# A nanobody against an anti-sigma factor antagonist, edit by edit

Our starting design was a nanobody of 126 residues: EVQLVESGGGVVQPGGSLRLSCAASGFTFSRTAMYWYRQAAGIERELIASIFDPENIYYVKSVKGRFTISRDNSENTMYLQMNSLRAEDTGLYYCAKIIRRDGIVNYWGSGAPNYWGQGTLVTVSS

Its target was an anti-sigma factor antagonist from Streptosporangiaceae, possibly a single domain of that protein: MMLRIQITPSDGGISMAVRGDLDMEGSGELRVCVSEALQTYRPGHIDLELSGVAFIDCSGCRTLLWVQRRMRGRGGTATVVRPSSLVLRLLRLLEFDHELTIRSTSEDTTSVSLEAKPGLN

This is the structural model for those sequences.
Amino acid sequence: MMLRIQITPSDGGISMAVRGDLDMEGSGELRVCVSEALQTYRPGHIDLELSGVAFIDCSGCRTLLWVQRRMRGRGGTATVVRPSSLVLRLLRLLEFDHELTIRSTSEDTTSVSLEAKPGLN
Amino acid sequence: EVQLVESGGGVVQPGGSLRLSCAASGFTFSRTAMYWYRQAAGIERELIASIFDPENIYYVKSVKGRFTISRDNSENTMYLQMNSLRAEDTGLYYCAKIIRRDGIVNYWGSGAPNYWGQGTLVTVSS
């Protein structure tokens, strides 16, 4: 299934709402979209809003890390917002939840962020 | 003014090759993701490939391995090398880009880009 990606301005950056499957194909679509969005909006922060992501695999999870690392390299930040229980479970299985900043709601008070593991970087 | 001009379409036999070009002007090409779409008779335009830079390229499953998207930022031109062409590849091929505006921007398959070229016709027939 083709991804749908909706970009809206947010406080200090952009929100990217993703709908569809984050598999190898969807990961490619996301990377093209993120790459252009960074040039277009020059955001200090990206919220990757994943409530519409029905399926994710290892390629998708690695792409979330790619976004965060890309933002970090530019002096910015990224947050995974509203991942489904399935998405969150795979992120934890891969131990990517230790590097990613994750927020279960749209409010900051529910964000989960752990120190990144050295071997993932 | 944004302008996108496709060229390189034609008639080829199955298994043949064509190279499409999209000449772009009126915007900062090197900072813009570019898209190839195609449209067969009776079907909505479908995204087939996109590129931001050589490390960030996307292909739909039906063309992956047969088509190669590329760009030359010094010439403001995007290319689509089409090999191993099949009858189902017949259609109008469009290059596209998304309009940057304040507010919501949608990136998705058939509906995302806001600027289109006039298209170049590719016919694959025996």

Every structure and outcome here came from computational prediction, judged at the interface, and none was measured. I'll number residues sequentially along each chain, without an antibody scheme.

Let's look at how the binder sat. CDR1 and CDR2 lay along a target helix running from around Glu25 to Gln39, and the binder's framework residue Leu47 touched the target's Met2. CDR3 ran beside a target strand, where the binder's Val105 and Tyr107 paired their backbones with the target's Ile7 and Ile5.

Each step made one edit to the best design so far, which I'll call the template.

## Along the target helix

The first step was Phe52Gln, in CDR2, where the phenyl ring had rested against the target's Ser35, Glu36 and Gln39. Introduced into this binder, the edit was a large setback for predicted binding. The variant could not be placed reliably on the target. Those neighbors are polar, but a flat ring probably covered their carbon atoms better than a flexible amide could.

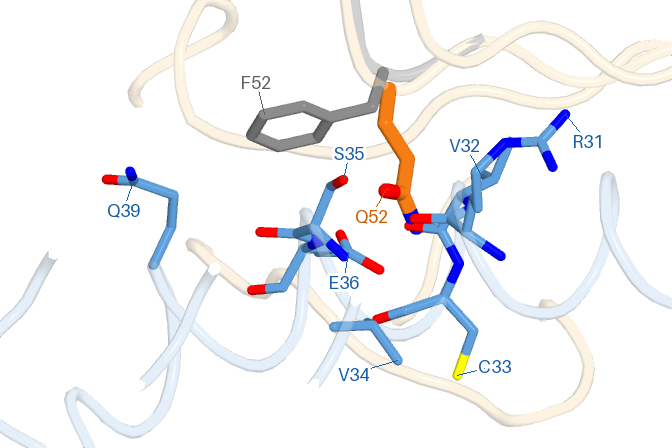
Phe52Gln laid onto the earlier pose, with the old side chain gray, the new one orange, and target residues including Ser35, Glu36 and Gln39 blue. The close-ups each come from a single predicted structure, whose polar contacts are dashed; a bond that most other predictions lack is treated as absent in the text.

Next came Ala33His, in CDR1. The alanine had sat against the target's Glu36 and hydrogen-bonded to it through its own backbone. Carrying histidine, the binder was predicted to be severely impaired relative to the template. No dependable pose emerged, so I can only infer that a ring overfilled a space suited to a methyl group.

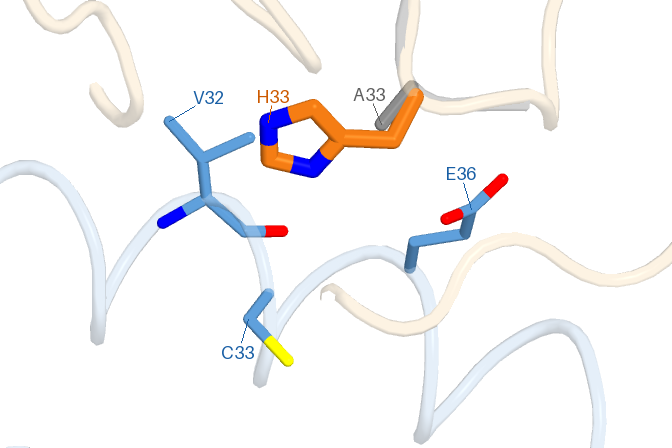
Ala33His laid onto the earlier pose, beside target Val32, Cys33 and Glu36.

Ser50His changed a CDR2 serine that had only grazed the target's Val32. This variant lost a great deal of predicted affinity. Its placement was uncertain, but the serine's light contact may have concealed how little room there was.

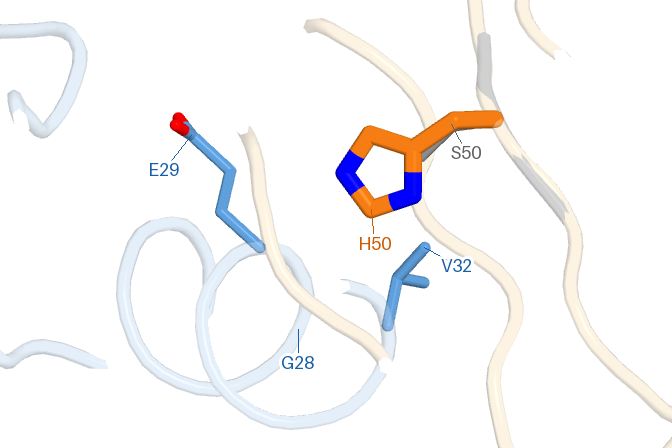
Ser50His laid onto the earlier pose, beside target Gly28, Glu29 and Val32.

Tyr58Phe removed a hydroxyl from CDR2. The tyrosine had lain over the target's Glu25, Gly28 and Glu29, with a hydrogen bond to Glu29. Computed binding went up, and this variant became the template. The ring covered the same residues without the hydrogen bond, while the binder's Trp108 gained contact with the target's Ile5. Glycine leaves a flat patch on a helix, and the hydroxyl may have cost more in shed water than its bond repaid.

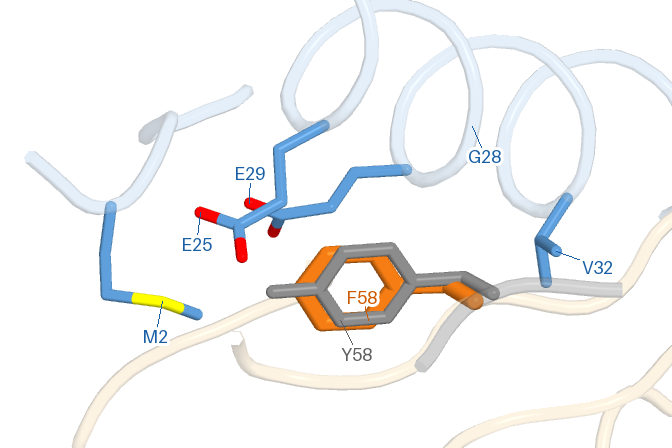
Tyr58Phe among target Met2, Glu25, Gly28, Glu29 and Val32.

Ala33Tyr returned to the alanine nestled against the target's Glu36. In the prediction, it was a major setback for binding. The model gave no trustworthy pose, as with histidine, which again suggested crowding against the helix.

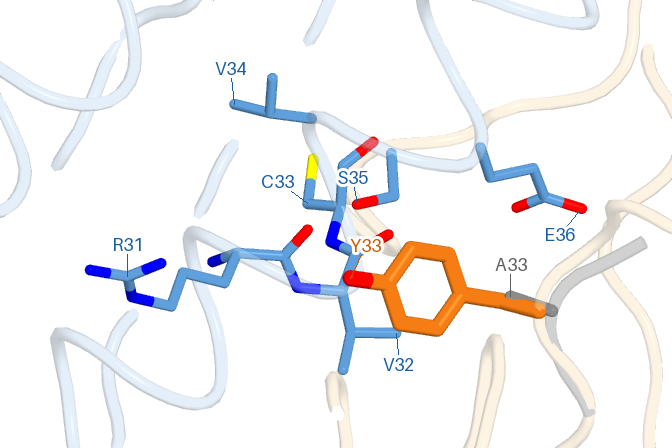
Ala33Tyr laid onto the earlier pose, along target residues Arg31 through Glu36.

Ser50Ile put a branched hydrocarbon in place of the serine at the edge of the target's Val32. With it, the binder was expected to bind far more weakly than the template. Isoleucine did press against Val32, and the binder's Tyr107 reached the target's Gln6. However, the binder's Lys61 lost its backbone hydrogen bond to target Glu25, and its Trp108 left target Ile5. Added bulk here perhaps levered other parts of the interface apart.

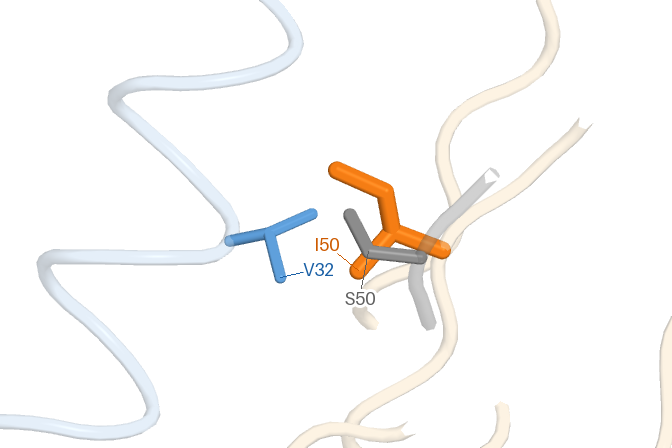
Ser50Ile next to target Val32.

Thr32Leu enlarged a CDR1 residue that had just brushed the target's Glu36. The variant's modelled affinity fell sharply. Leucine settled against Glu36, while the salt bridge between that glutamate and the binder's Arg100 disappeared. A plausible reading is that the carboxylate acquired a greasy neighbor just as it lost its countercharge.

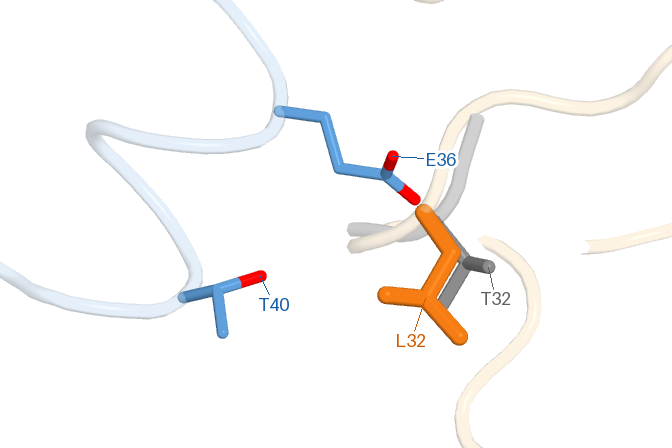
Thr32Leu near target Glu36 and Thr40.

Phe58Arg brought a positive charge to where the ring had covered the target's Glu25, Gly28 and Glu29. Predicted binding went far down against the template, so phenylalanine stayed. Arginine formed salt bridges with Glu25 and Glu29 and still touched Gly28, but the binder's Leu47 came away from the target's Met2. Surface salt bridges compete with water and often yield little. Together with the tyrosine result, this suggested that a nonpolar ring mattered more here than polar bonds to the glutamates.

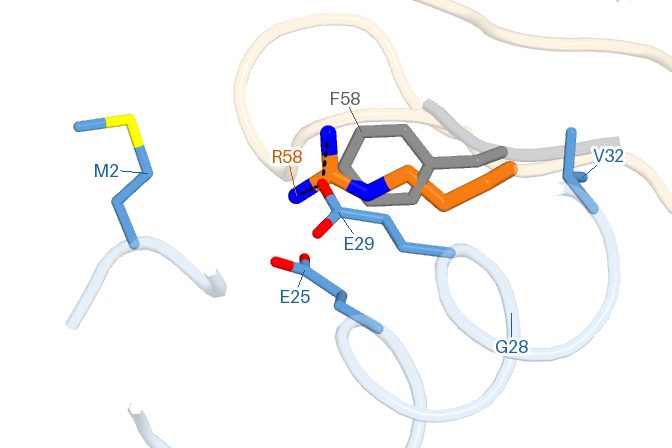
Phe58Arg among target Met2, Glu25, Gly28, Glu29 and Val32.

Asn56Ser shortened a CDR2 side chain that had been in faint contact with the target's Arg31, Val32, Ser35, Trp66 and Arg70. The edit was an improvement for predicted binding, and it joined Tyr58Phe in the template. Serine tucked against the target's Arg31 and Val32, hydrogen-bonding to that arginine's backbone and to Ser35.

Other contacts appeared too: a salt bridge from binder Asp53 to target Arg70, a hydrogen bond from binder Glu55 to target Trp66, and packing of binder Val105 against target Gln6. The shorter side chain probably let the loop seat more closely.

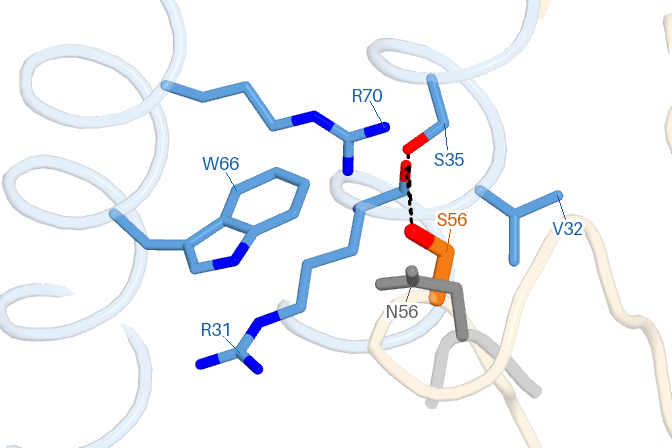
Asn56Ser with target Arg31, Val32, Ser35, Trp66 and Arg70.

## CDR3 at the strand edge

Trp108Tyr exchanged one CDR3 aromatic for another. At the start, the tryptophan had touched the target's Arg4. In this template's model it instead paired its backbone with the target's Ile5 and leaned on Ile7, Cys33 and Tyr41. Carrying tyrosine, the binder was impaired in predicted binding.

The new residue held no consistent contact with the target. The binder also lost the hydrogen bond from Glu55 to target Trp66, the contact of Val105 with target Gln6, and the backbone pairing of Asn106 with target Ile7. The larger indole may have helped hold the loop against the strand.

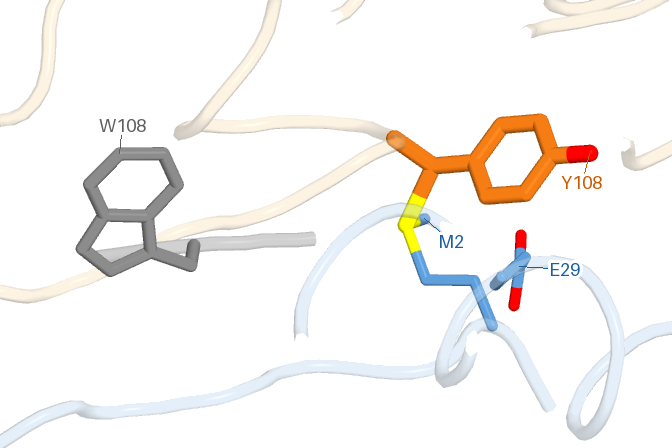
Trp108Tyr near target Met2 and Glu29, with the old binder laid onto the new pose.

## CDR1 and CDR2 around the middle of the helix

Phe52Thr replaced the ring lying across the target's Ser35, Glu36 and Gln39. The variant lost much of its computed affinity. Threonine still touched Ser35 and Glu36 and added a hydrogen bond to the backbone of target Val32, but it fell short of Gln39. That bond apparently could not make up for the lost surface.

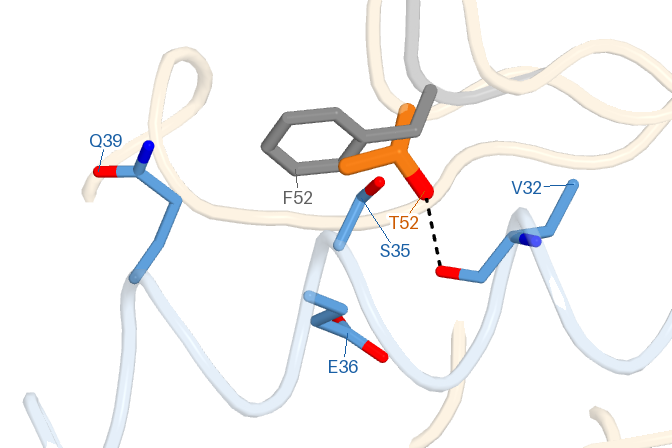
Phe52Thr facing target Val32, Ser35, Glu36 and Gln39.

Phe52Ser put a still smaller side chain over that same stretch of helix. Predicted binding dropped steeply from the template, and no convincing pose was found. Glutamine, threonine and serine all pointed toward a need for a broad, nonpolar face here.

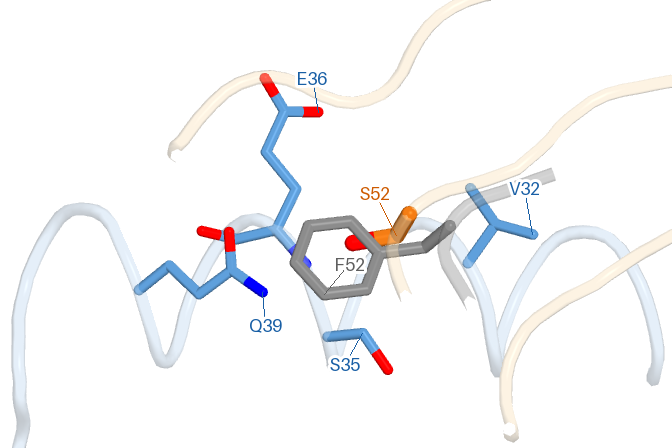
Phe52Ser facing target Val32, Ser35, Glu36 and Gln39.

Next door, Asp53Trp replaced the aspartate that had formed a salt bridge with the target's Arg70. This was a heavy setback for modelled binding. With no reliable structure for the complex, I can't separate the likely cost of losing the charge from that of adding a bulky ring.

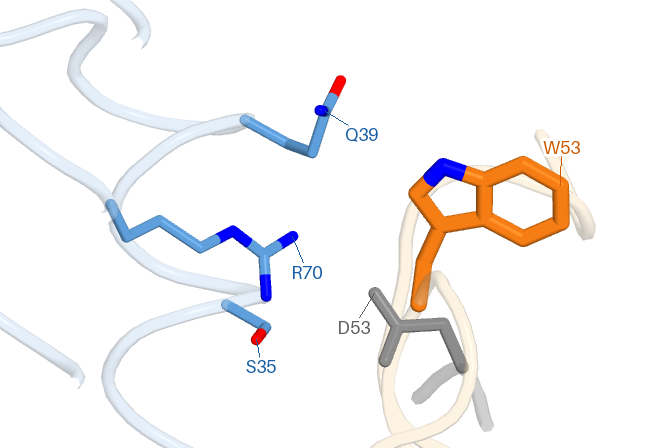
Asp53Trp laid onto the earlier pose, near target Ser35, Gln39 and Arg70.

Ala33Asn placed a modest polar side chain where alanine had touched the target's Glu36 and bonded to it through the backbone. So edited, the binder was greatly impaired in predicted binding. Asparagine touched Glu36 and hydrogen-bonded to it, but the pose moved. The binder's Trp108 picked up target Met2, while its Asn106 lost hydrogen bonds to target Ile7 and Tyr41, and its Tyr107 left target Gln6. Every replacement tried at position 33 was larger than alanine, so limited space seemed the simplest explanation.

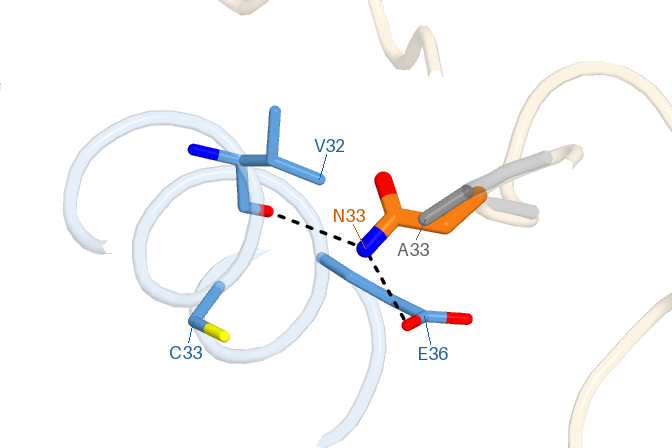
Ala33Asn beside target Val32, Cys33 and Glu36.

## Between helix and strand

Arg100Met changed a CDR3 arginine that, in this template, only skimmed the target's Glu36 and Thr40. The variant gained predicted affinity and became the template. Methionine lodged among the target's Ile7, Cys33, Glu36, Ala37, Thr40 and Tyr41. A flexible, uncharged chain probably suited this largely nonpolar pocket, where burying arginine's charge would be costly.

The pose also moved. The binder's Glu55 gained a backbone hydrogen bond to target Arg31 and packing against target Trp66, and its Phe58 reached target Met2. The binder's Asn106 and Tyr107 gave up the same contacts as in the previous step, so those losses alone could not explain either outcome.

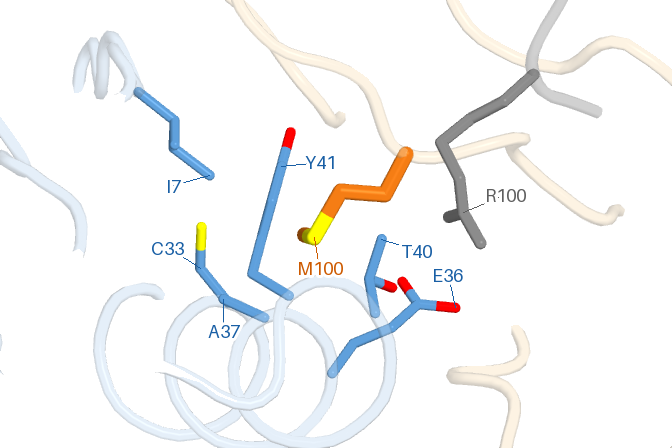
Arg100Met with target Ile7, Cys33, Glu36, Ala37, Thr40 and Tyr41, the old binder laid onto the new pose.

Met100Gln substituted a polar chain of similar length for the methionine in that pocket. Computed binding went down, and the template kept methionine. Glutamine touched and hydrogen-bonded to the target's Glu36 but left the rest of the pocket, and the binder's Trp108 lost contact with target Ile5. Like arginine, it seemed to prefer the polar rim, suggesting that length alone was not enough.

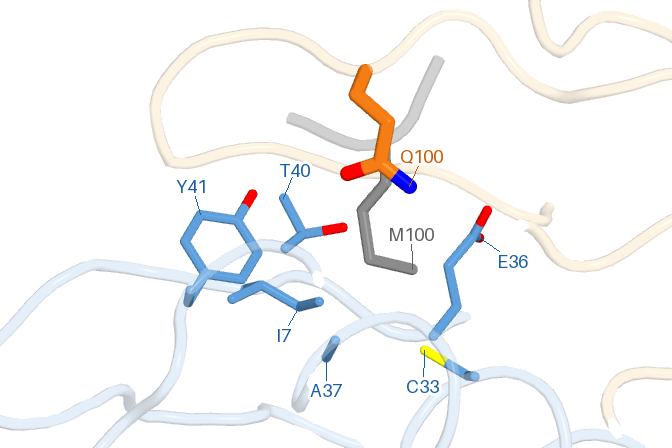
Met100Gln with target Ile7, Cys33, Glu36, Ala37, Thr40 and Tyr41.

## The interface as a whole

The best design carried Asn56Ser/Tyr58Phe/Arg100Met. Its interface was modelled with confidence, and its predicted binding was far better than that of the start.

Here is its sequence: EVQLVESGGGVVQPGGSLRLSCAASGFTFSRTAMYWYRQAAGIERELIASIFDPESIFYVKSVKGRFTISRDNSENTMYLQMNSLRAEDTGLYYCAKIIMRDGIVNYWGSGAPNYWGQGTLVTVSS

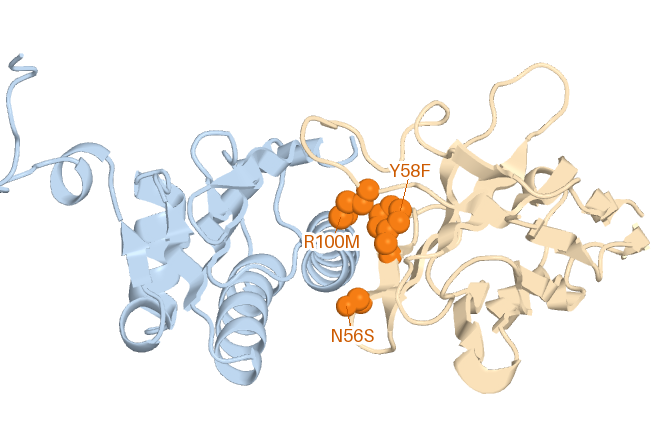
The final complex, with the target pale blue, the binder pale orange, and side chains that differ from the start as orange spheres.

So what did this target want? Along the helix, the predictions favored phenyl rings at binder positions 52 and 58, with small residues nearby: alanine at 33, serine at 50, and a hydrogen-bonding serine at 56. They also favored keeping the binder's Thr32, and its Asp53 opposite the target's Arg70. In CDR3, which paired its backbone with the target strand, they preferred tryptophan at 108 and a flexible, nonpolar methionine at 100.

They argued against extra bulk at binder positions 32, 33, 50 and 53, against trading the rings at 52 and 58 for polar or charged chains, and against a polar tip at 100. Several edits added a hydrogen bond or salt bridge and still lowered predicted binding. On this surface, the predictions favored side chains that fit closely and let the rest of the binder stay seated.